# Shaping a minibinder against a bacterial methylated-DNA--protein-cysteine methyltransferase

Target sequence: MRVVGDSERVDRVDLPKSAGCRPDPSWKEARGKPPAALGEARRQLTEYFAGSRRAFDLPLAAGGTPFQQRVWDALRRIPYGETISYGELARRIGKPTASRAVGAANGRNPIAIVVPCHRVIGADGTLIGYGGGLPVKEALLALERRAAQR

Starting binder, 74 residues: MSELEKEFEFFKKIVKEGNISKSKREVVEAFLELFSDEEESESGSDDGNPYYAIYVRQPPSEAAVEALEEILRR

A model of the two together, with the target as the first chain:
Amino acid sequence: MRVVGDSERVDRVDLPKSAGCRPDPSWKEARGKPPAALGEARRQLTEYFAGSRRAFDLPLAAGGTPFQQRVWDALRRIPYGETISYGELARRIGKPTASRAVGAANGRNPIAIVVPCHRVIGADGTLIGYGGGLPVKEALLALERRAAQR
Amino acid sequence: MSELEKEFEFFKKIVKEGNISKSKREVVEAFLELFSDEEESESGSDDGNPYYAIYVRQPPSEAAVEALEEILRR
């Protein structure tokens, strides 16, 4: 898993098999003490996978269109261990007829896990798609479901 | 080796040698990859460059073991 950004903000969280996730050759790989925002992201992600963190408190700088940013902001409000449909997400952003466009924006989320696009599923309970692959989406949902039952 | 590390080695063995469905194998493999041991980062310089990347591997956890057990149970 890769975290990209600077000392002030997190720009990306990339899963190992994310589509289109090629390293940018201009990125520097930090050794030892990371830039402050990336170190904090690492700490919070470790807590998330330990089952002790249910919400992230990180400074984010997700690039995107105003529509994409509205979708990603709505994703951040989906509670840990819960899922909603693409149609419900479209309703939450005031665009109830835009489920396909909302799905496309959800799939373009640059900050995996922290912006919880894995929490959006088909109305019939099918996973539909995920930028990190459906196996990872299923795994993240299983983790959250088990931790939420504690 | 910690108890949690031993449990993760057991799941790696099940993926490699176990009689599980292809779909379960893919889910378990994908999950374990987030917890893989890795070599340390080879580069990185703080000379005022605004963009850095770090590679994060998670330590084994009880929550992850419980999730893996649930995946295999299905």

The binder's second and third helices rest on a largely nonpolar patch of the methyltransferase around Phe49, Ala139 and Leu143, bordered by Arg145 and Arg146. Its second strand pairs with the target's N-terminal strand, while its first runs beside the target loop carrying Trp27 and Glu29.

All structures and binding outcomes here are computed predictions, with no affinity measurements behind them. Each round makes replacements in the reference, meaning the best binder so far.

## The third helix and the loop before it

Round 1. What is your verdict on A67W + E70Y: tighter, looser or the same binding?

Result: Looser, by prediction. In the reference, binder Ala67 sits against target Ala142 and Leu143, and binder Glu70 forms salt bridges with target Arg145 and Arg146. The variant cannot be placed reliably, so its contacts are unknown. Crowding or lost charge pairing could be responsible, and neither replacement is kept.

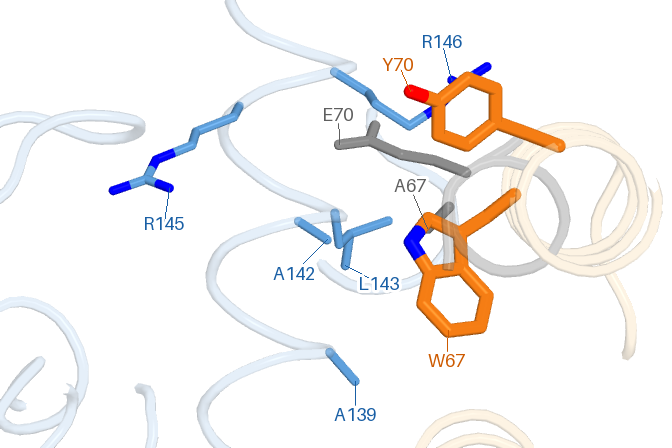
A67W + E70Y near target Ala142, Leu143, Arg145 and Arg146, with old side chains gray, new ones orange and target residues blue. In every panel, a dashed line is a polar contact in that particular model; the description keeps to bonds found in a majority of the models.

Round 2. How would P59N change the interaction with the target?

Result: It likely wouldn't change predicted binding, so the reference stands. Pro59 in the binder's loop leans on target Thr46, whereas asparagine finds no lasting partner. That contact appears dispensable.

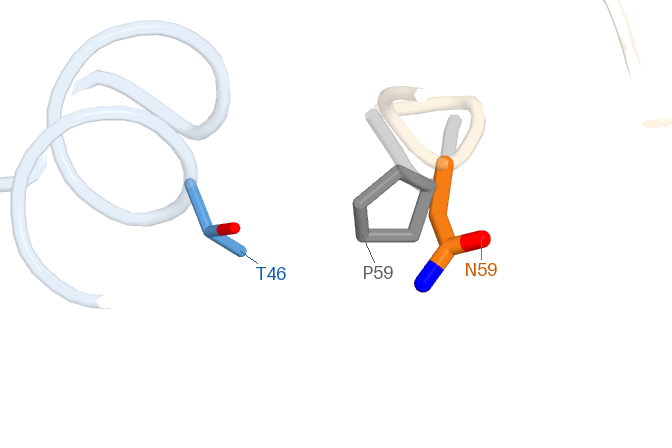
P59N beside target Thr46.

## The strands and the second helix

Round 3. Does Y51K improve binding to the target?

Result: Yes, predicted binding improves, and Y51K enters the reference. On the binder's second strand, Tyr51 hydrogen-bonds to target Asp11 and lies against target Trp27. Lysine gives up the Trp27 contact but forms a salt bridge with Asp11, keeping the backbone bond to target Lys28. A positive charge seems to suit this acidic partner better than a neutral hydroxyl does.

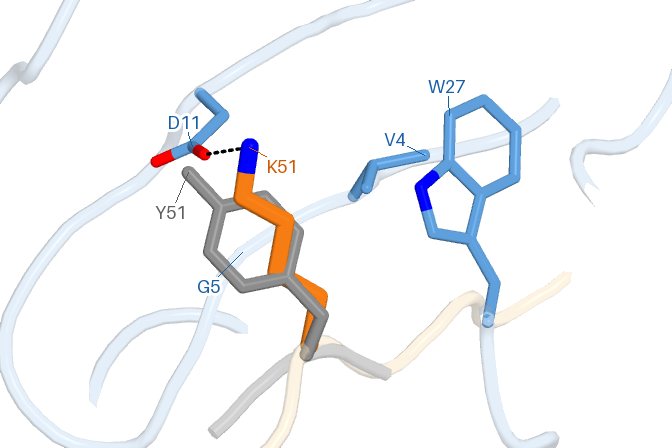
Y51K with target Val4, Gly5, Asp11 and Trp27.

Round 4. Does the L34F variant gain or lose affinity for the target?

Result: It gains predicted affinity and becomes the reference. Leu34, on the binder's second helix, touches target Pro16 and Phe49. Phenylalanine keeps both and also reaches target Met1, Leu15, Ile113, Val136 and Leu140. The larger ring probably fills a hydrophobic pocket that leucine leaves partly empty.

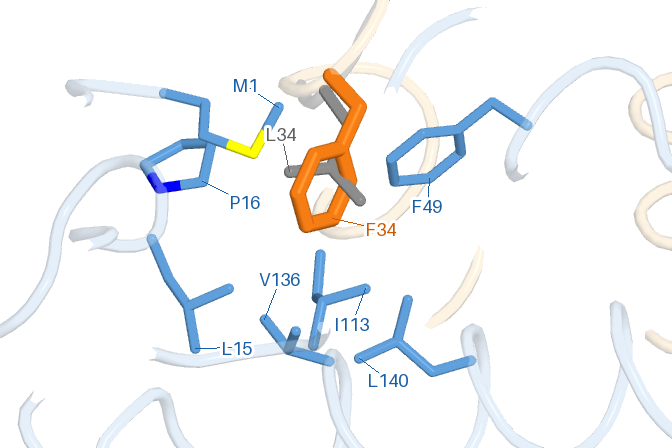
L34F among target Met1, Leu15, Pro16, Phe49, Ile113, Val136 and Leu140.

Round 5. What effect does P50R + Y52N + Q58V have on affinity?

Result: Predicted affinity decreases sharply, and the set is dropped. In the reference, binder Pro50 touches target Lys28, binder Tyr52 lies against target Lys28, Ala30 and Pro35, and binder Gln58 hydrogen-bonds to target Thr46. No dependable arrangement emerges for the variant. Losing the aromatic ring from the pairing strand may matter, but the replacements cannot be judged separately.

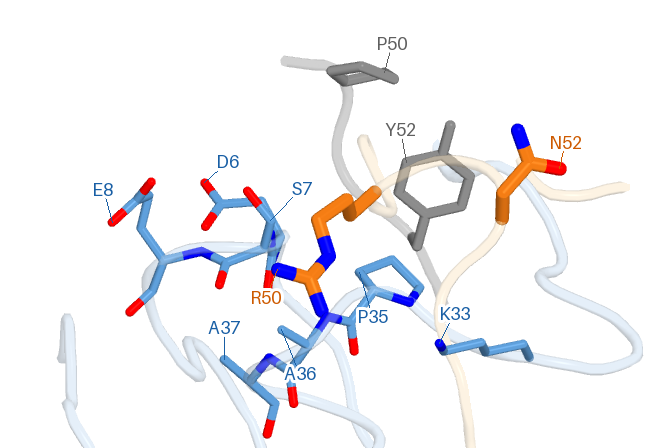
Y52N + P50R, with the variant laid onto the earlier design's pose, near target Asp6, Ser7, Glu8 and Pro35.

Round 6. Is binding tighter, looser or the same with V27T + E42W?

Result: Tighter in the model, and both replacements carry forward. On the binder's second helix, Thr27 loses valine's contact with target Pro135 but adds a hydrogen bond to target Glu138. On its first strand, Glu42 only grazes target Ala30, while tryptophan spreads across target Pro23, Trp27, Lys28 and Glu29. Either the new bond or the broad ring contact could explain the gain.

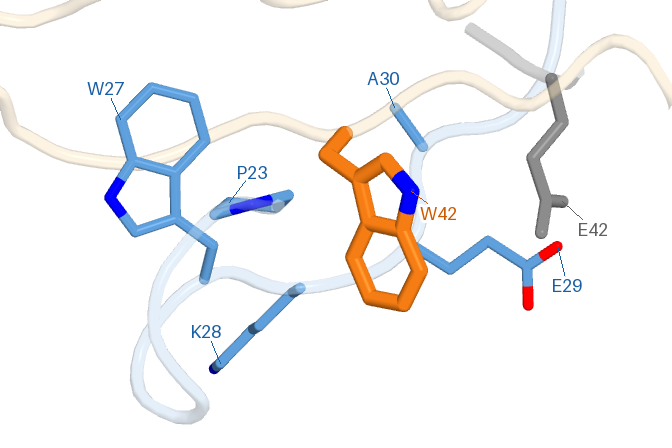
E42W, with the old binder laid onto the new pose, beside target Pro23, Trp27, Lys28 and Glu29.

Round 7. How would A30G alter the interaction?

Result: The predicted interaction hardly changes, so alanine stays. Binder Ala30 rests on target Pro135 and Val136, and glycine retains only a faint touch on Val136. The methyl group apparently contributes little.

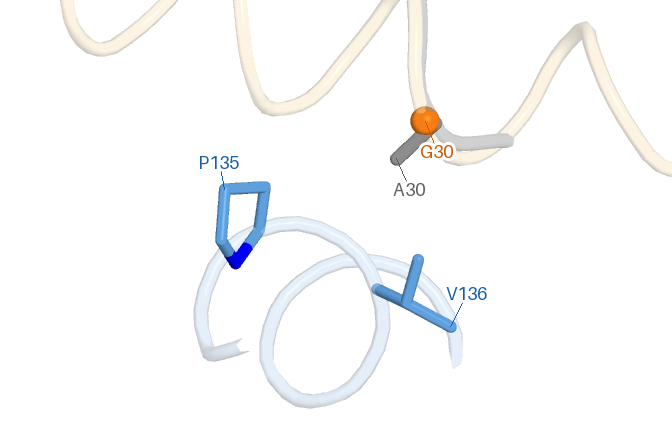
A30G opposite target Pro135 and Val136.

Round 8. Does E33D + F34L + E66W improve binding?

Result: No, it makes predicted binding worse, and the reference holds. Binder Asp33 forms a salt bridge with target Lys17, while binder Trp66 trades glutamate's salt bridge with target Arg150 for contact with Arg146. Binder Leu34 again reaches only target Pro16 and Phe49. Given round 4, the underfilled pocket is the likeliest cause, though the other replacements may contribute.

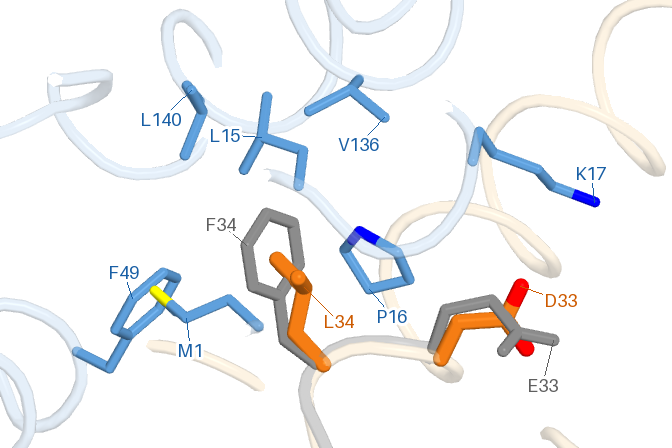
F34L + E33D with target Pro16, Lys17, Phe49, Val136 and Leu140.

## The strands, the connecting loop and the charged rim

Round 9. Does the S43A + S45P + Q58P variant gain or lose affinity?

Result: Neither; computed affinity is about the same, and the set is not adopted. Binder Ala43 preserves the backbone bond to target Lys28, and binder Pro45 meets target Trp27 more fully than serine does. Binder Pro58 touches target Thr46 and Phe49 but lacks glutamine's hydrogen bond to Thr46, suggesting that this bond is minor or compensated.

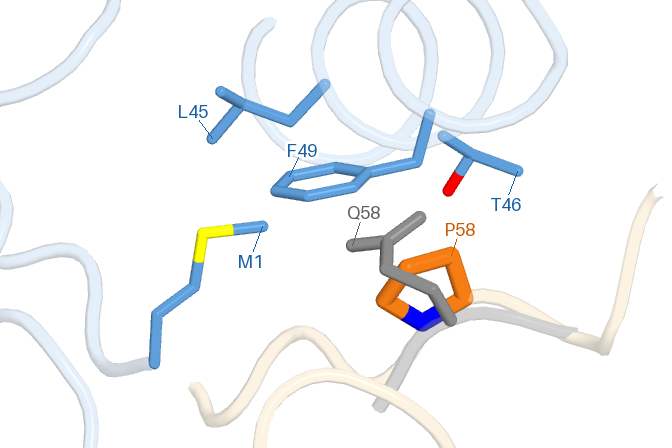
Q58P near target Met1, Leu45, Thr46 and Phe49.

Round 10. How do you evaluate the effect of Y55R + S61D + A67Q on affinity?

Result: Modelled affinity decreases greatly, so none is kept. Binder Tyr55 lies against target Arg2, Cys21 and Pro23, hydrogen-bonding to Arg2 and the Cys21 backbone; arginine exchanges all this for a salt bridge with target Glu29. Binder Asp61 loses serine's hydrogen bond to the target Phe49 backbone. Binder Gln67 keeps alanine's contact with target Leu143 and adds Arg146. The losses at 55 and 61 are plausible causes, although this round separates neither.

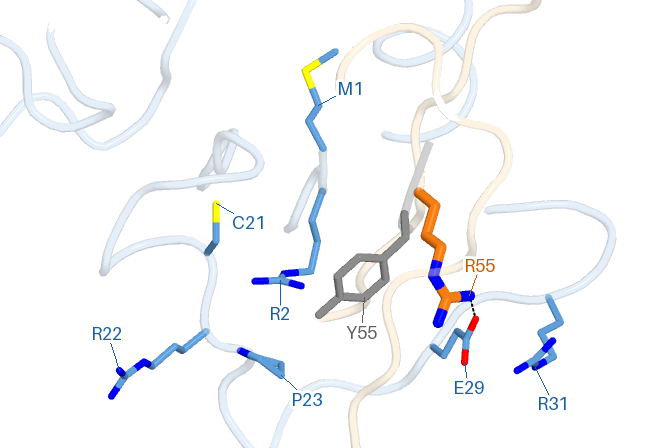
Y55R among target Arg2, Cys21, Pro23 and Glu29.

Round 11. What is the verdict on E70D: tighter, looser or the same?

Result: About the same, as predicted binding goes, and Glu70 stays. Both binder side chains lie against target Arg146, and aspartate adds a salt bridge with target Arg145. Exposed charge pairs compete with water, which may explain why nothing is gained.

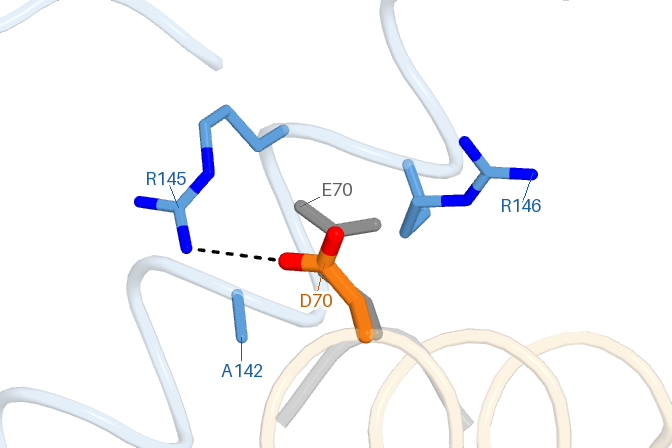
E70D beside target Ala142, Arg145 and Arg146.

Round 12. How would E40T + S45T + P59A change the interaction?

Result: It is predicted to strengthen it, and all three join the reference. Binder Glu40 has no stable partner, while threonine just brushes target Glu29. Binder Thr45, like serine, skims target Trp27, and binder Ala59 loses proline's contact with target Thr46. These contacts do not explain the gain, though removing a negative charge near Glu29 might help.

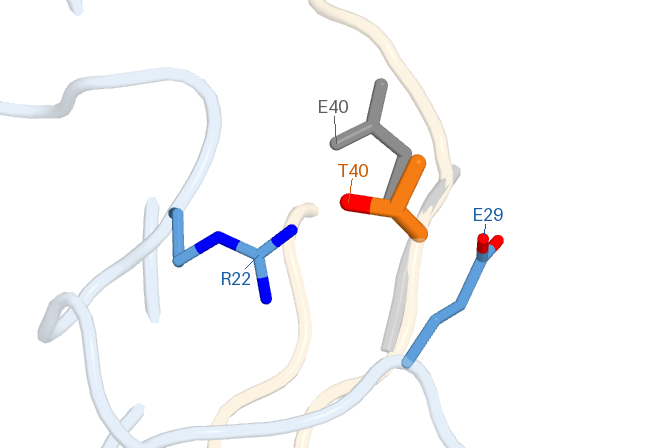
E40T near target Arg22 and Glu29.

Round 13. Does T40D improve binding to the target?

Result: No, modelled binding worsens, so threonine remains. Binder Asp40 loses the light touch on target Glu29, and elsewhere binder Tyr55 loses its hydrogen bond to target Arg2. Repulsion from Glu29 is a reasonable inference, since designs with either acidic residue at position 40 fare worse than the one with threonine.

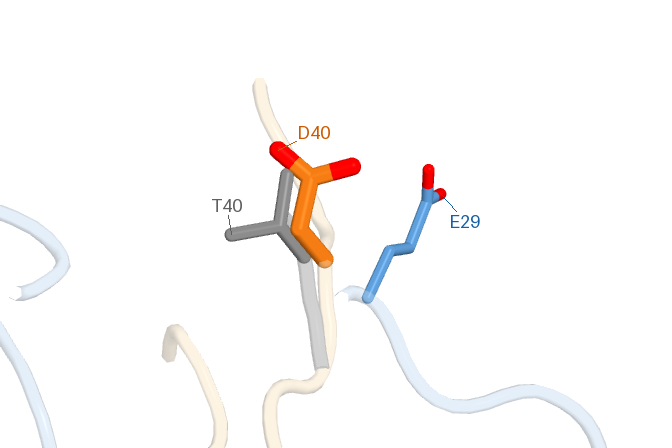
T40D beside target Glu29.

Round 14. Would you expect the S61R variant to gain or lose affinity?

Result: It loses a great deal of predicted affinity and is discarded. Binder Ser61 hydrogen-bonds to the backbone of target Phe49 and touches Ala50; arginine keeps only the Ala50 contact. Aspartate loses the same bond in round 10. With both charges faring badly, this spot seems to need a small, precisely placed hydroxyl.

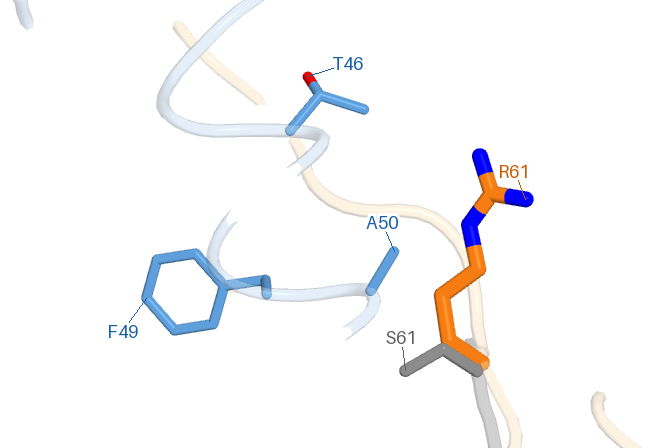
S61R with target Thr46, Phe49 and Ala50.

## The first strand and the third helix

Round 15. What does W42P + S43A + E70D do to affinity?

Result: Computed affinity decreases, leaving the reference unchanged. Binder Trp42 covers target Arg22, Pro23, Trp27, Lys28 and Glu29, whereas proline meets only Pro23. Binder residue 43 loses its backbone bond to target Lys28, as does binder Ser41 to target Ala30. Binder Asp70 retains glutamate's contacts. Proline has neither a broad ring nor a backbone NH, so it may disturb packing and strand pairing together.

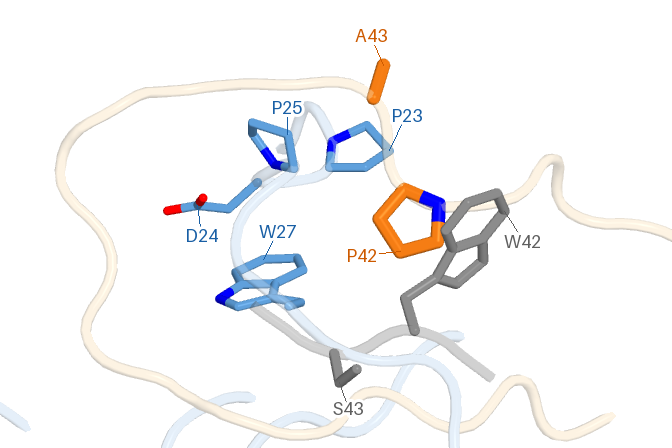
W42P + S43A, with the old binder laid onto the new pose, near target Pro23, Asp24, Pro25 and Trp27.

Round 16. With S43A alone, is binding tighter, looser or the same?

Result: Essentially the same in the prediction, so serine is retained. Either binder residue makes the backbone bond to target Lys28, which needs no side-chain hydroxyl. Alanine by itself is therefore unlikely to explain round 15.

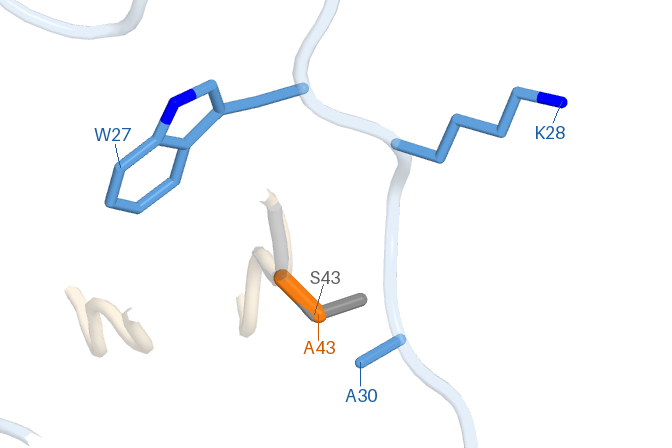
S43A beside target Trp27, Lys28 and Ala30.

Round 17. How would E70D alone change the interaction in the current reference?

Result: It is expected to make little difference, and it is not adopted. Binder Asp70, like glutamate, pairs with target Arg145 and lies against Arg146, so either length of acid seems adequate. With S43A and E70D each neutral alone, W42P becomes the main suspect in round 15.

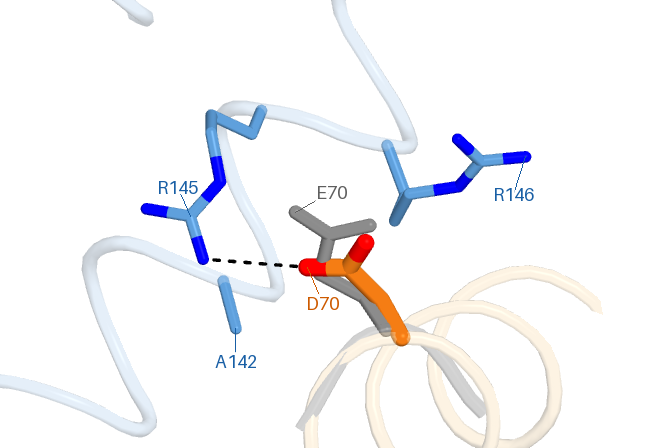
E70D with target Ala142, Arg145 and Arg146.

Round 18. Does W42P + N49T + A63V improve binding?

Result: No, predicted binding is worse, and the reference stays. Of tryptophan's partners, binder Pro42 keeps only target Glu29, and the flanking binder residues again lose their backbone bonds to the target. Binder residue 49 makes no persistent contact either way. Binder Val63 fits against target Ala50, Leu143, Arg146, Ala147 and Arg150, where alanine makes only glancing contact. Any benefit there is probably outweighed by the disturbed strand.

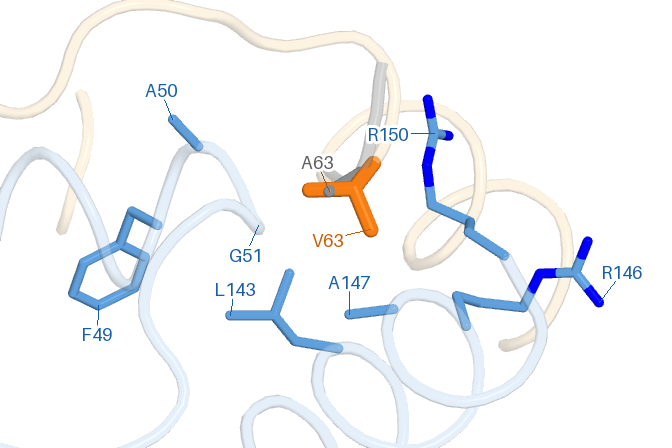
A63V among target Ala50, Leu143, Arg146, Ala147 and Arg150.

## The whole interface

The best design is the reference from round 12, carrying V27T + L34F + E40T + E42W + S45T + Y51K + P59A. It is predicted to bind far better than the start, with a confidently modelled interface.

Its sequence: MSELEKEFEFFKKIVKEGNISKSKRETVEAFLEFFSDEETSWSGTDDGNPKYAIYVRQAPSEAAVEALEEILRR

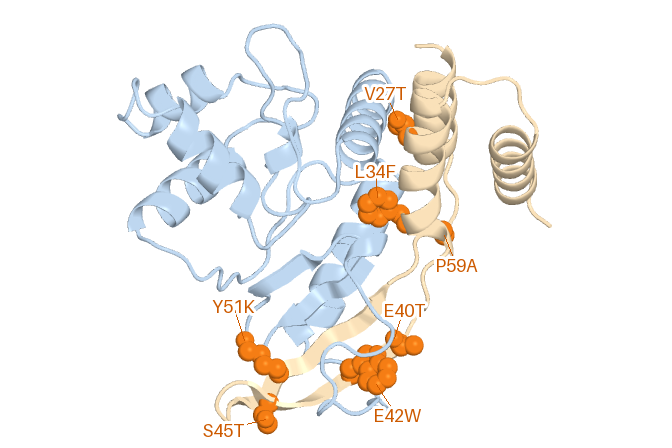
The final complex, with the target pale blue, the binder pale orange and side chains that differ from the start as orange spheres.

The predictions favor a large aromatic side chain at binder position 34, in the pocket beside target Phe49, and a positive one at 51, facing target Asp11. They also favor serine at binder position 61, bonding to the target backbone, and neutral threonine over an acid at 40, near target Glu29. Each preference has support from a single replacement.

Evidence from grouped replacements is less certain. It points to binder Trp42 across the target's Trp27 loop, binder Thr27 beside target Glu138, and tyrosines at binder positions 52 and 55 on the pairing strand. On the third helix it suggests keeping position 67 small, while either acid serves at 70, opposite the target's arginines.

The predictions argue against shrinking binder Phe34, putting proline at 42 or placing a charged residue at 61. Binder positions 30, 43 and 59 appear more forgiving. Overall, the favored binder keeps its strands paired with the target, fills the hydrophobic pocket and complements the charges around it.